# Substitutions in an antibody Fv against a thioredoxin family protein

The target is a thioredoxin family protein from Actinomycetota.

Target sequence: MGRFGATQAPRVVLYKAEGCHLCGRAKAQLAELRDELGFELVEIAIDSDPELESRYRELIPVVEIDGERVCTYYVQPEPFRRKLAAAQAAAETTGL

Starting Fv, with each chain numbered sequentially: VH: EVQLVESGGGLVQPGGSLRLSCAASEFTSKHSLWSWVRQAPGKGLEWVSVIINAEDIYYADSVKGRFTISRDNSKNTLYLQMNSLRAEDTGVYYCARLDRNYDYYWGQGTLVTVSS VL: DIQMTQSPSSLSASVGDRVTITCQASQDIKKYLNWYQQKPGKAPKLLIFDAYFFQTGVPSRFSASGSGTDFTFTISSLQPEDIATYYCHQDYLMQQTFGQGTRLEIK

Predicted structure:
């Protein structure tokens, strides 16, 4: 019997840039949460990408879960846990 | 060089209202963290409020429901609306601005006195 | 709220002395602990942020250590211009808090 209905882990994206201390802090906070919660962390540098610069330069650091912005500047542990859980629940519903 | 200048402090009776302003002198207003921090005479620092954007606003429990923080990015200005003032709100109010490089800018403070 | 408890509340030391101030958080704040200096009549000045990073221009005699709940700030050789009140501060959460302060004086 094969496995059916597997849910995909939510994709957590950090948008960052060179010379951004708070981007480094957000990365460290997300790494700690990843070690606790087991999500995939993807880092995207906006430098030299005109579309990303236009969208994110004034907002970085920006954290998105499955394309939805969940925090800027600081990662707040409890709000992040709640939004990750909500994204996991939504993926399970859609995947059924 | 960036300077922050607070204004709007003064003497007010208990139950009264004041609006503090903090203007940044010389730099492009961007997505930044703004804070109010107060200090009663002879006492320590007390964090009052922080605003990152319209949806990320936080207050100390002692001021929730009475104080409202806001910002006007086009004017490079931070505000604190203080209602239902109490004697324990007396102190020097500092504004502060933190950029993403962890450069911190502080004003010189404005005195609020709440007294009969 | 996260409570920040500093020790001692006040301290008197001689020029050249090693000065140590401690700060204890009521819960794990990882490394997200900052140190401020405030001289009489002045706004606070950030010295050290995220436990280990130094603001530009901070003299090398200042140092800090710790993580979790226990943090230490040290002046290796006290100078006359170091007379101030020192505060620890956490911004691990947006409900930020300061310690009560340590007033440092020269004997």
């Amino acid at each position: 019997m094969g496995r059916f209905g597997a849910t995909q882990a939510p994709r957590v994206v950090l948008y960052k840039a060179e010379g951004c201390h708070l981007c480094g802090r957000a990365k460290a906070q997300l790494a700690e949460l990843r070690d606790e919660l087991g999500f995939e962390l993807v880092e995207i540098a906006i430098d030299s990408d005109p579309e990303l610069e236009s969208r994110y330069r004034e907002l970085i650091p920006v954290v998105e879960i499955d394309g939805e912005r969940v925090c800027t500047y600081y990662v707040q542990p409890e709000p992040f846990r709640r939004k990750l859980a909500a994204a996991q629940a939504a993926a399970e519903t859609t995947g059924l | 060089e960036v300077q922050l200048v607070e204004s709007g402090g003064g003497l007010v009776q208990p139950g009264g209202s004041l609006r503090l302003s903090c203007a940044a002198s010389e730099f492009t207003s961007k997505h930044s963290l703004w804070s109010w921090v107060r200090q009663a005479p002879g006492k320590g620092l007390e964090w009052v409020s922080v605003i990152i954007n319209a949806e990320d606003i936080y207050y100390a429990d002692s001021v929730k429901g009475r104080f409202t923080i806001s910002r006007d990015n086009s004017k490079n200005t931070l505000y604190l609306q203080m209602n239902s003032l109490r004697a324990e709100d007396t102190g020097v109010y500092y504004c502060a601005r933190l950029d993403r490089n962890y450069d911190y800018y502080w004003g010189q403070g404005t005195l609020v006195t709440v007294s009969s | 709220d996260i409570q920040m408890t500093q020790s001692p509340s006040s301290l008197s030391a001689s020029v050249g002395d090693r000065v140590t101030i401690t700060c204890q958080a009521s819960q794990d704040i990882k490394k997200y602990l900052n140190w401020y200096q405030q001289k009489p009549g002045k706004a606070p000045k950030l010295l050290i942020f995220d436990a280990y990073f130094f603001q530009t221009g901070v003299p090398s005699r200042f140092s800090a250590s710790g993580s979790g709940t226990d943090f230490t700030f040290t002046i290796s050789s006290l100078q006359p211009e170091d007379i101030a009140t020192y505060y620890c501060h956490q911004d691990y959460l947006m409900q930020q808090t300061f310690g009560q302060g340590t007033r440092l004086e020269i004997k």

All structures and binding effects described here are computed, and none has been measured.

## Heavy arginine 100 to glutamine, light phenylalanine 49 to serine

Together these substitutions yield a looser predicted binder than the parent, here the starting design. Heavy Arg100, in CDR-H3, packs against target Cys20, Leu22 and Ile60 and hydrogen bonds to the backbone of target His21, Leu22, Glu58 and Ile60. Gln100 only grazes this region. In the light framework, Ser49 gives up the packing of Phe49 on target His21. Either loss could be responsible, and the parent is kept.

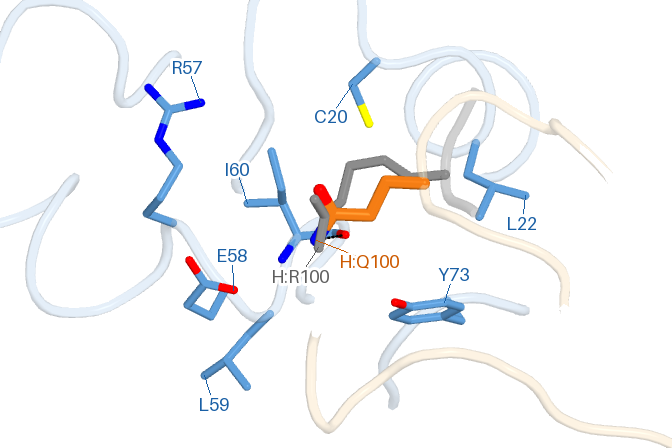
Heavy arginine 100 to glutamine near target Cys20, Leu22, Glu58 and Ile60, with the old side chain gray, the new one orange and target residues blue. Throughout, dashed lines are the polar contacts of just the one model drawn; a bond that most other predictions lack is treated as absent in the text.

## Heavy asparagine 101 to tryptophan, light aspartate 91 to tyrosine

The computed effect of this pair is strongly unfavorable. In the parent, heavy Asn101 lies loosely beside target Gly19, Cys20 and His21, while light Asp91, in CDR-L3, forms a salt bridge with target Arg25 and a hydrogen bond with target Tyr74. The mutant cannot be placed reliably on the target, so its contacts are unknown. Added bulk and the lost charge are both plausible causes.

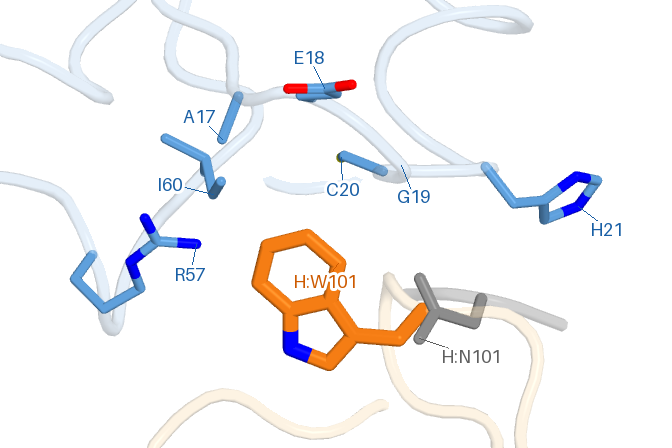
Heavy asparagine 101 to tryptophan, with target Gly19, Cys20 and His21.

## Heavy isoleucine 52 to leucine, light tyrosine 92 to aspartate

Predicted affinity after these substitutions stands below that of the parent. Heavy Leu52, in CDR-H2, rests on target Tyr73 as isoleucine does. Light Tyr92 lies against target Pro77, whereas Asp92 leaves the proline and merely brushes target Arg25. Losing the aromatic contact is the likelier cause, although it is not tested alone.

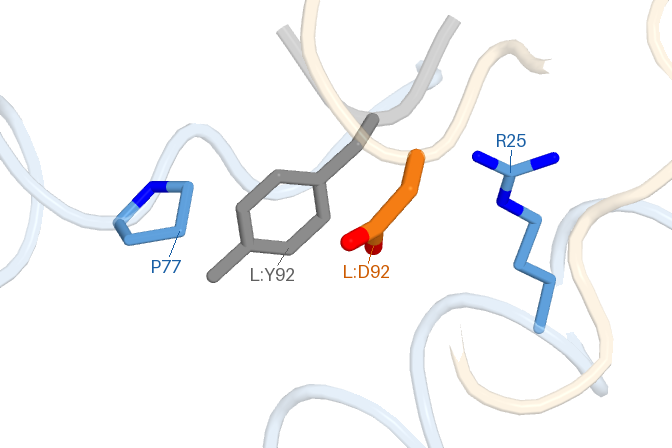
Light tyrosine 92 to aspartate, with target Arg25 and Pro77.

## Heavy lysine 30 to glycine, heavy serine 32 to threonine

With both CDR-H1 substitutions applied, binding is expected to be roughly maintained. Gly30 gives up the packing and salt bridge of Lys30 with target Glu58, and Thr32, like serine, hardly reaches target Tyr73. Heavy His31 gains a main-chain hydrogen bond with Glu58. Either this compensates or the salt bridge contributes little. The parent is retained.

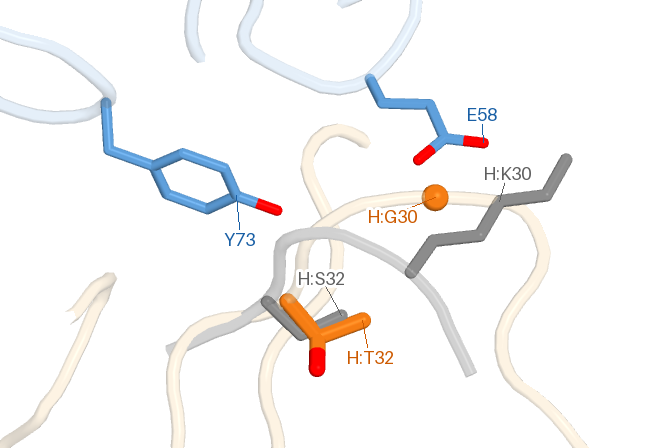
Heavy lysine 30 to glycine and serine 32 to threonine, with target Glu58 and Tyr73.

## Heavy lysine 30 to arginine, light phenylalanine 49 to tyrosine

This mutant is modelled as about equivalent to the parent and is not carried forward. Heavy Arg30 keeps the positive charge but makes only a glancing contact with target Glu58, again suggesting that the salt bridge is dispensable. Light Tyr49 packs on target His21 as phenylalanine does, and its extra hydroxyl appears to be tolerated.

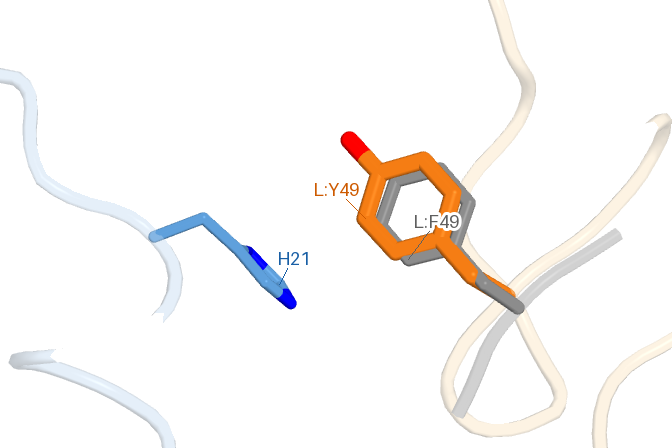
Light phenylalanine 49 to tyrosine, with target His21.

## Light aspartate 91 to valine

The predicted effect on binding is unfavorable. Light Val91 keeps the backbone hydrogen bond to target Arg25 but loses the salt bridge, along with the hydrogen bond and packing at target Tyr74. This single substitution points to the carboxylate itself, which can pair with a guanidinium group and accept a bond from a phenolic hydroxyl.

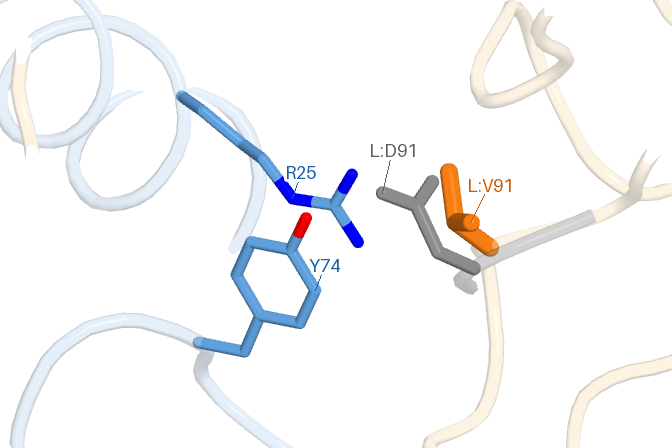
Light aspartate 91 to valine, with target Arg25 and Tyr74.

## Heavy arginine 100 to glutamine, heavy asparagine 101 to tyrosine

Computed affinity after this pair stands above that of the parent, and the mutant becomes the new parent. Heavy Gln100 retains the packing on target Cys20 and Leu22 and the main-chain bonds with target His21 and Leu22. It trades arginine's contacts with target Glu58 and Ile60 for hydrogen bonds to target Tyr73. Heavy Tyr101 settles against target Gly19 and Cys20, which asparagine scarcely reaches.

A flat ring suits the backbone exposed at a glycine and may steady the loop, since Gln100 makes little contact in the earlier mutant with heavy Asn101 and light Ser49. Neither substitution can be credited alone.

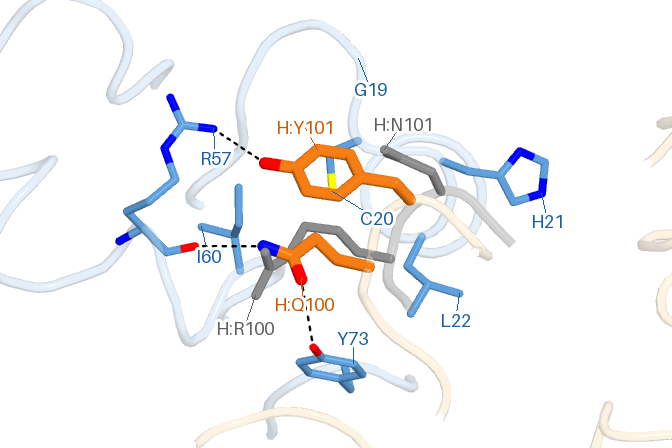
Heavy arginine 100 to glutamine and asparagine 101 to tyrosine, with target Gly19, Cys20, His21, Leu22 and Tyr73.

## Light aspartate 91 to tyrosine

With this substitution alone, binding is predicted to be greatly reduced. Light Tyr91 packs on target Arg25 and Tyr74 and keeps the backbone bond, but loses both polar interactions of the carboxylate. Light Asp50 also loses its salt bridge with Arg25, light Tyr32 its packing on target Gln29, and light Met94 its backbone bond to target Gln76. The ring probably crowds its neighbors, adding to the cost of the missing charge.

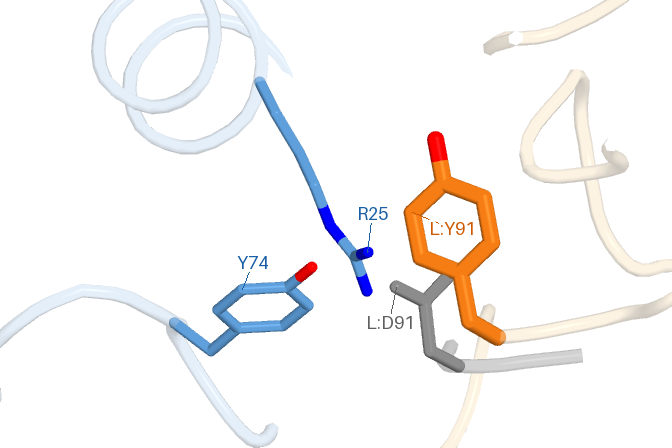
Light aspartate 91 to tyrosine, with target Arg25 and Tyr74.

## Light phenylalanine 49 to tryptophan

Tryptophan here yields a looser predicted binder. Light Trp49 still lies against target His21, but in CDR-L2, light Asp50 no longer hydrogen bonds to that histidine and light Phe53 no longer packs on it. The larger indole seems to disturb an arrangement that accommodates phenylalanine or tyrosine.

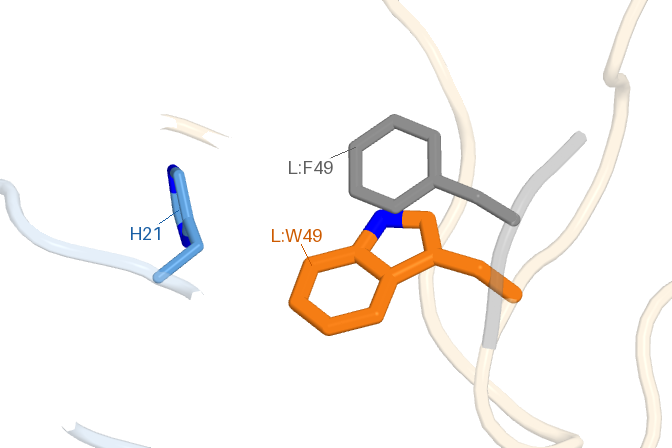
Light phenylalanine 49 to tryptophan, with target His21.

## Heavy tyrosine 58 to asparagine, light aspartate 50 to tyrosine

The modelled effect of these substitutions is unfavorable. Heavy Tyr58 only skims target Gln76, and Asn58 makes no lasting contact. Light Tyr50 packs along target Arg25, Ala28 and Gln29, giving up the aspartate's hydrogen bond to target His21 and salt bridge with Arg25. Heavy Ile52 gains packing on target Tyr74, while light Asp91 loses it and light Met94 loses its bond to Gln76. The new packing apparently cannot replace the polar contacts, though the heavy substitution may contribute.

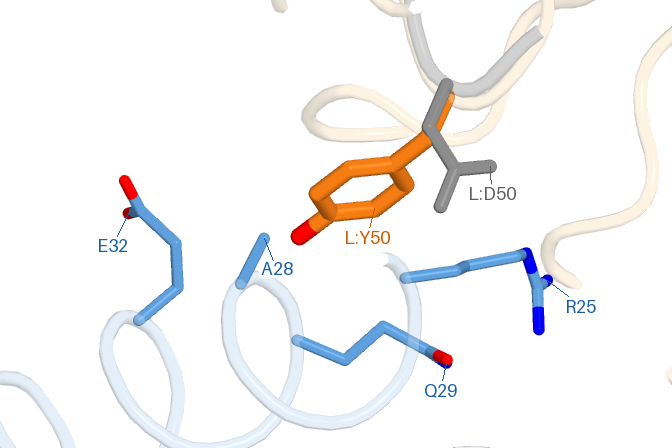
Light aspartate 50 to tyrosine, with the old binder laid onto the new pose beside target Arg25, Ala28 and Gln29.

## Heavy tyrosine 101 to proline, light phenylalanine 49 to leucine

Predicted affinity after this pair stands far below that of the parent. Light Leu49 still packs on target His21, but heavy Pro101 loses the ring's packing on target Gly19 and Cys20. Heavy Gln100 also loses its main-chain bonds with target His21 and Leu22 and its side-chain bond to target Tyr73. Proline restricts the backbone and lacks an amide hydrogen, so distortion of CDR-H3 is a likely explanation, although Leu49 cannot be excluded.

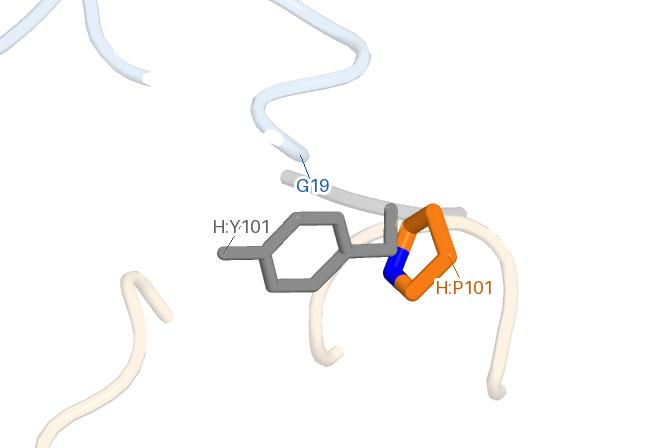
Heavy tyrosine 101 to proline, with the old binder laid onto the new pose beside target Gly19.

## Heavy tyrosine 101 to phenylalanine, light aspartate 50 to lysine

With these substitutions applied, computed binding is sharply reduced. Heavy Phe101 preserves the packing on target Gly19 and Cys20. Light Lys50 loses the aspartate's bonds and makes only marginal contact with target His21 and Arg25. New hydrogen bonds, from heavy Ser29 to target Glu58 and from light Tyr92 to Arg25, do not make up the difference. A positive charge beside Arg25 is the probable cause, but the missing hydroxyl is not tested separately.

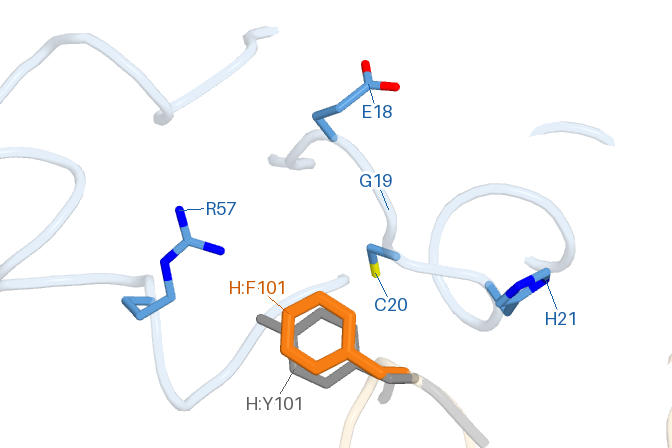
Heavy tyrosine 101 to phenylalanine, with target Gly19, Cys20 and His21.

## Heavy histidine 31 to aspartate

This substitution yields a binder predicted to be about equivalent to the parent, which is kept. Heavy Asp31 retains the packing on target Leu59 and the backbone bond to target Tyr73, and exchanges packing on target Glu58 for a hydrogen bond to target Thr72. The exchange appears even, and the backbone bond needs no particular side chain.

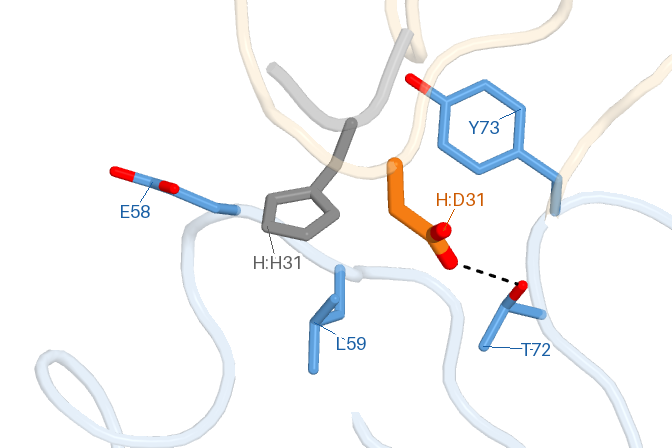
Heavy histidine 31 to aspartate, with target Glu58, Leu59, Thr72 and Tyr73.

## Heavy leucine 33 to arginine, light tyrosine 92 to phenylalanine

The expected effect on binding is unfavorable. Heavy Leu33 packs on both target Tyr73 and Tyr74, whereas Arg33 packs and hydrogen bonds only with Tyr74. Heavy Ile52 also gains contact with Tyr74, but light Asp91 loses its hold on it. Light Phe92 leaves target Pro77 and forms a backbone bond to target Arg25, and light Tyr32 loses target Gln29. Arginine may compete with Asp91 for Tyr74, though either substitution could account for the result.

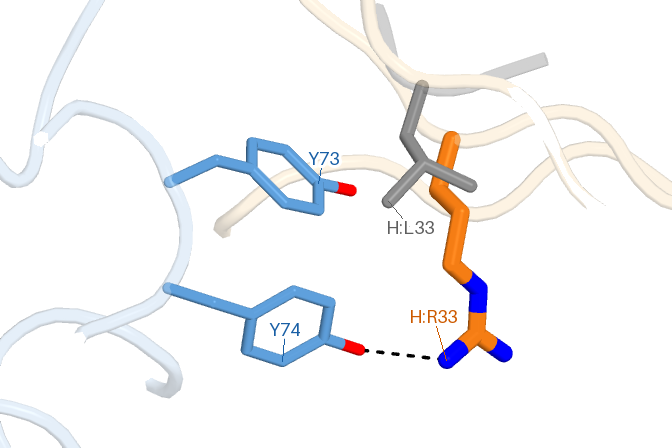
Heavy leucine 33 to arginine, with target Tyr73 and Tyr74.

## Heavy tyrosine 101 to leucine, light aspartate 50 to arginine

Modelled affinity after this pair stands far below that of the parent. The substitutions remove the heavy-chain ring over target Gly19 and Cys20 and the light-chain carboxylate that binds target His21 and Arg25. No dependable complex is obtained, so new contacts cannot be assigned. Repulsion from Arg25 would fit the result with light Lys50, but heavy Leu101 may share the cost.

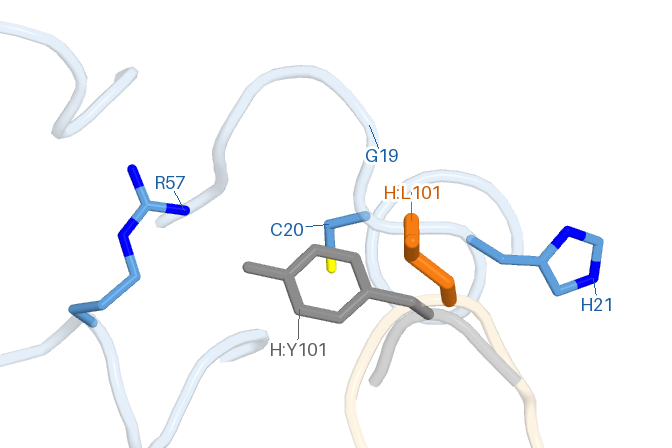
Heavy tyrosine 101 to leucine, with the mutant laid onto the earlier design's pose beside target Gly19, Cys20 and His21.

## Light tyrosine 32 to glutamate

With this CDR-L1 substitution, binding is predicted to be reduced. Light Tyr32 lies across target Arg25 and Gln29. Glu32 keeps contact with Arg25 and adds a salt bridge, but loses Gln29. Because light Asp50 and Asp91 already pair with that arginine in the parent, another carboxylate probably offers less than the broad face of the ring.

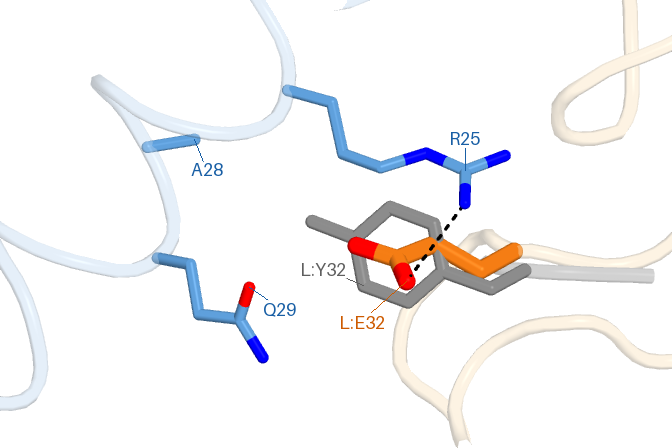
Light tyrosine 32 to glutamate, with target Arg25, Ala28 and Gln29.

## Light lysine 30 to arginine

This substitution yields a tighter predicted binder and is carried forward. Light Lys30 and Arg30, in CDR-L1, both form a salt bridge with target Glu32, so the contacts do not explain the gain. A guanidinium group can engage a carboxylate through paired hydrogen bonds, which may make the bridge steadier.

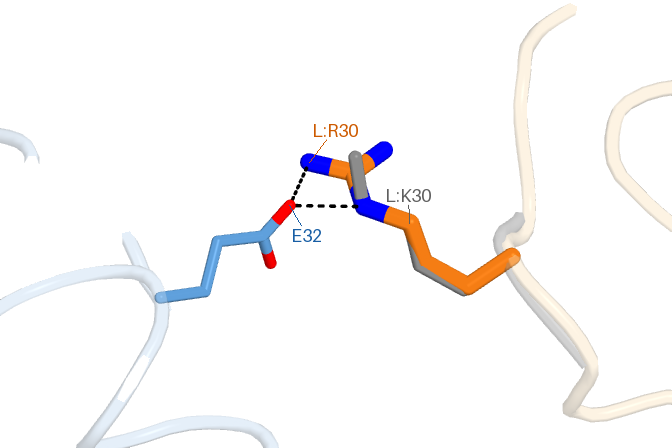
Light lysine 30 to arginine, with target Glu32.

## The final design and the target's preferences

The best design carries heavy arginine 100 to glutamine, heavy asparagine 101 to tyrosine and light lysine 30 to arginine. It is predicted to bind better than the starting Fv, with a confidently modelled interface.

Final sequence: VH: EVQLVESGGGLVQPGGSLRLSCAASEFTSKHSLWSWVRQAPGKGLEWVSVIINAEDIYYADSVKGRFTISRDNSKNTLYLQMNSLRAEDTGVYYCARLDQYYDYYWGQGTLVTVSS VL: DIQMTQSPSSLSASVGDRVTITCQASQDIRKYLNWYQQKPGKAPKLLIFDAYFFQTGVPSRFSASGSGTDFTFTISSLQPEDIATYYCHQDYLMQQTFGQGTRLEIK

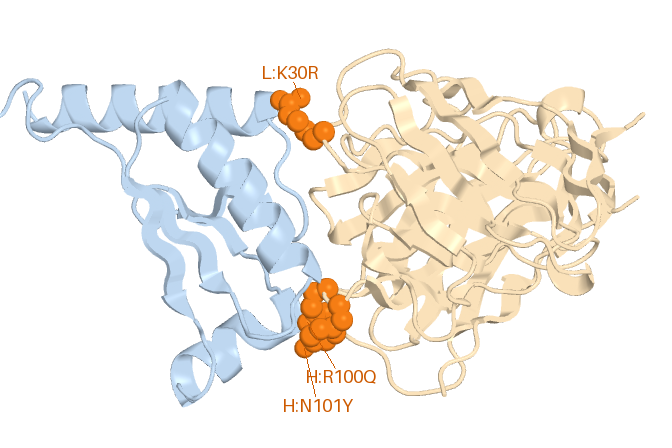
The whole final complex, with the target pale blue, the binder pale orange and side chains that differ from the start as orange spheres.

Around target Arg25, the predictions favor aspartates at light 50 and 91, which also bond to target His21 and Tyr74, with tyrosine at light 32. Along target Gly19 to Leu22, they favor heavy Gln100 and Tyr101 together, with main-chain bonds intact and heavy Tyr102 packed alongside. Target His21 suits a single aromatic ring at light 49, and target Glu32 suits arginine at light 30. Paired substitutions give weaker support for keeping heavy Leu33 against target Tyr73 and Tyr74, and light Tyr92 against target Pro77. Heavy 30 to 32 appear tolerant.

The predictions disfavor valine or tyrosine at light 91, tryptophan at light 49 and an extra carboxylate at light 32. On the evidence of double mutants, they also argue against a ring or positive charge at light 50 and proline at heavy 101.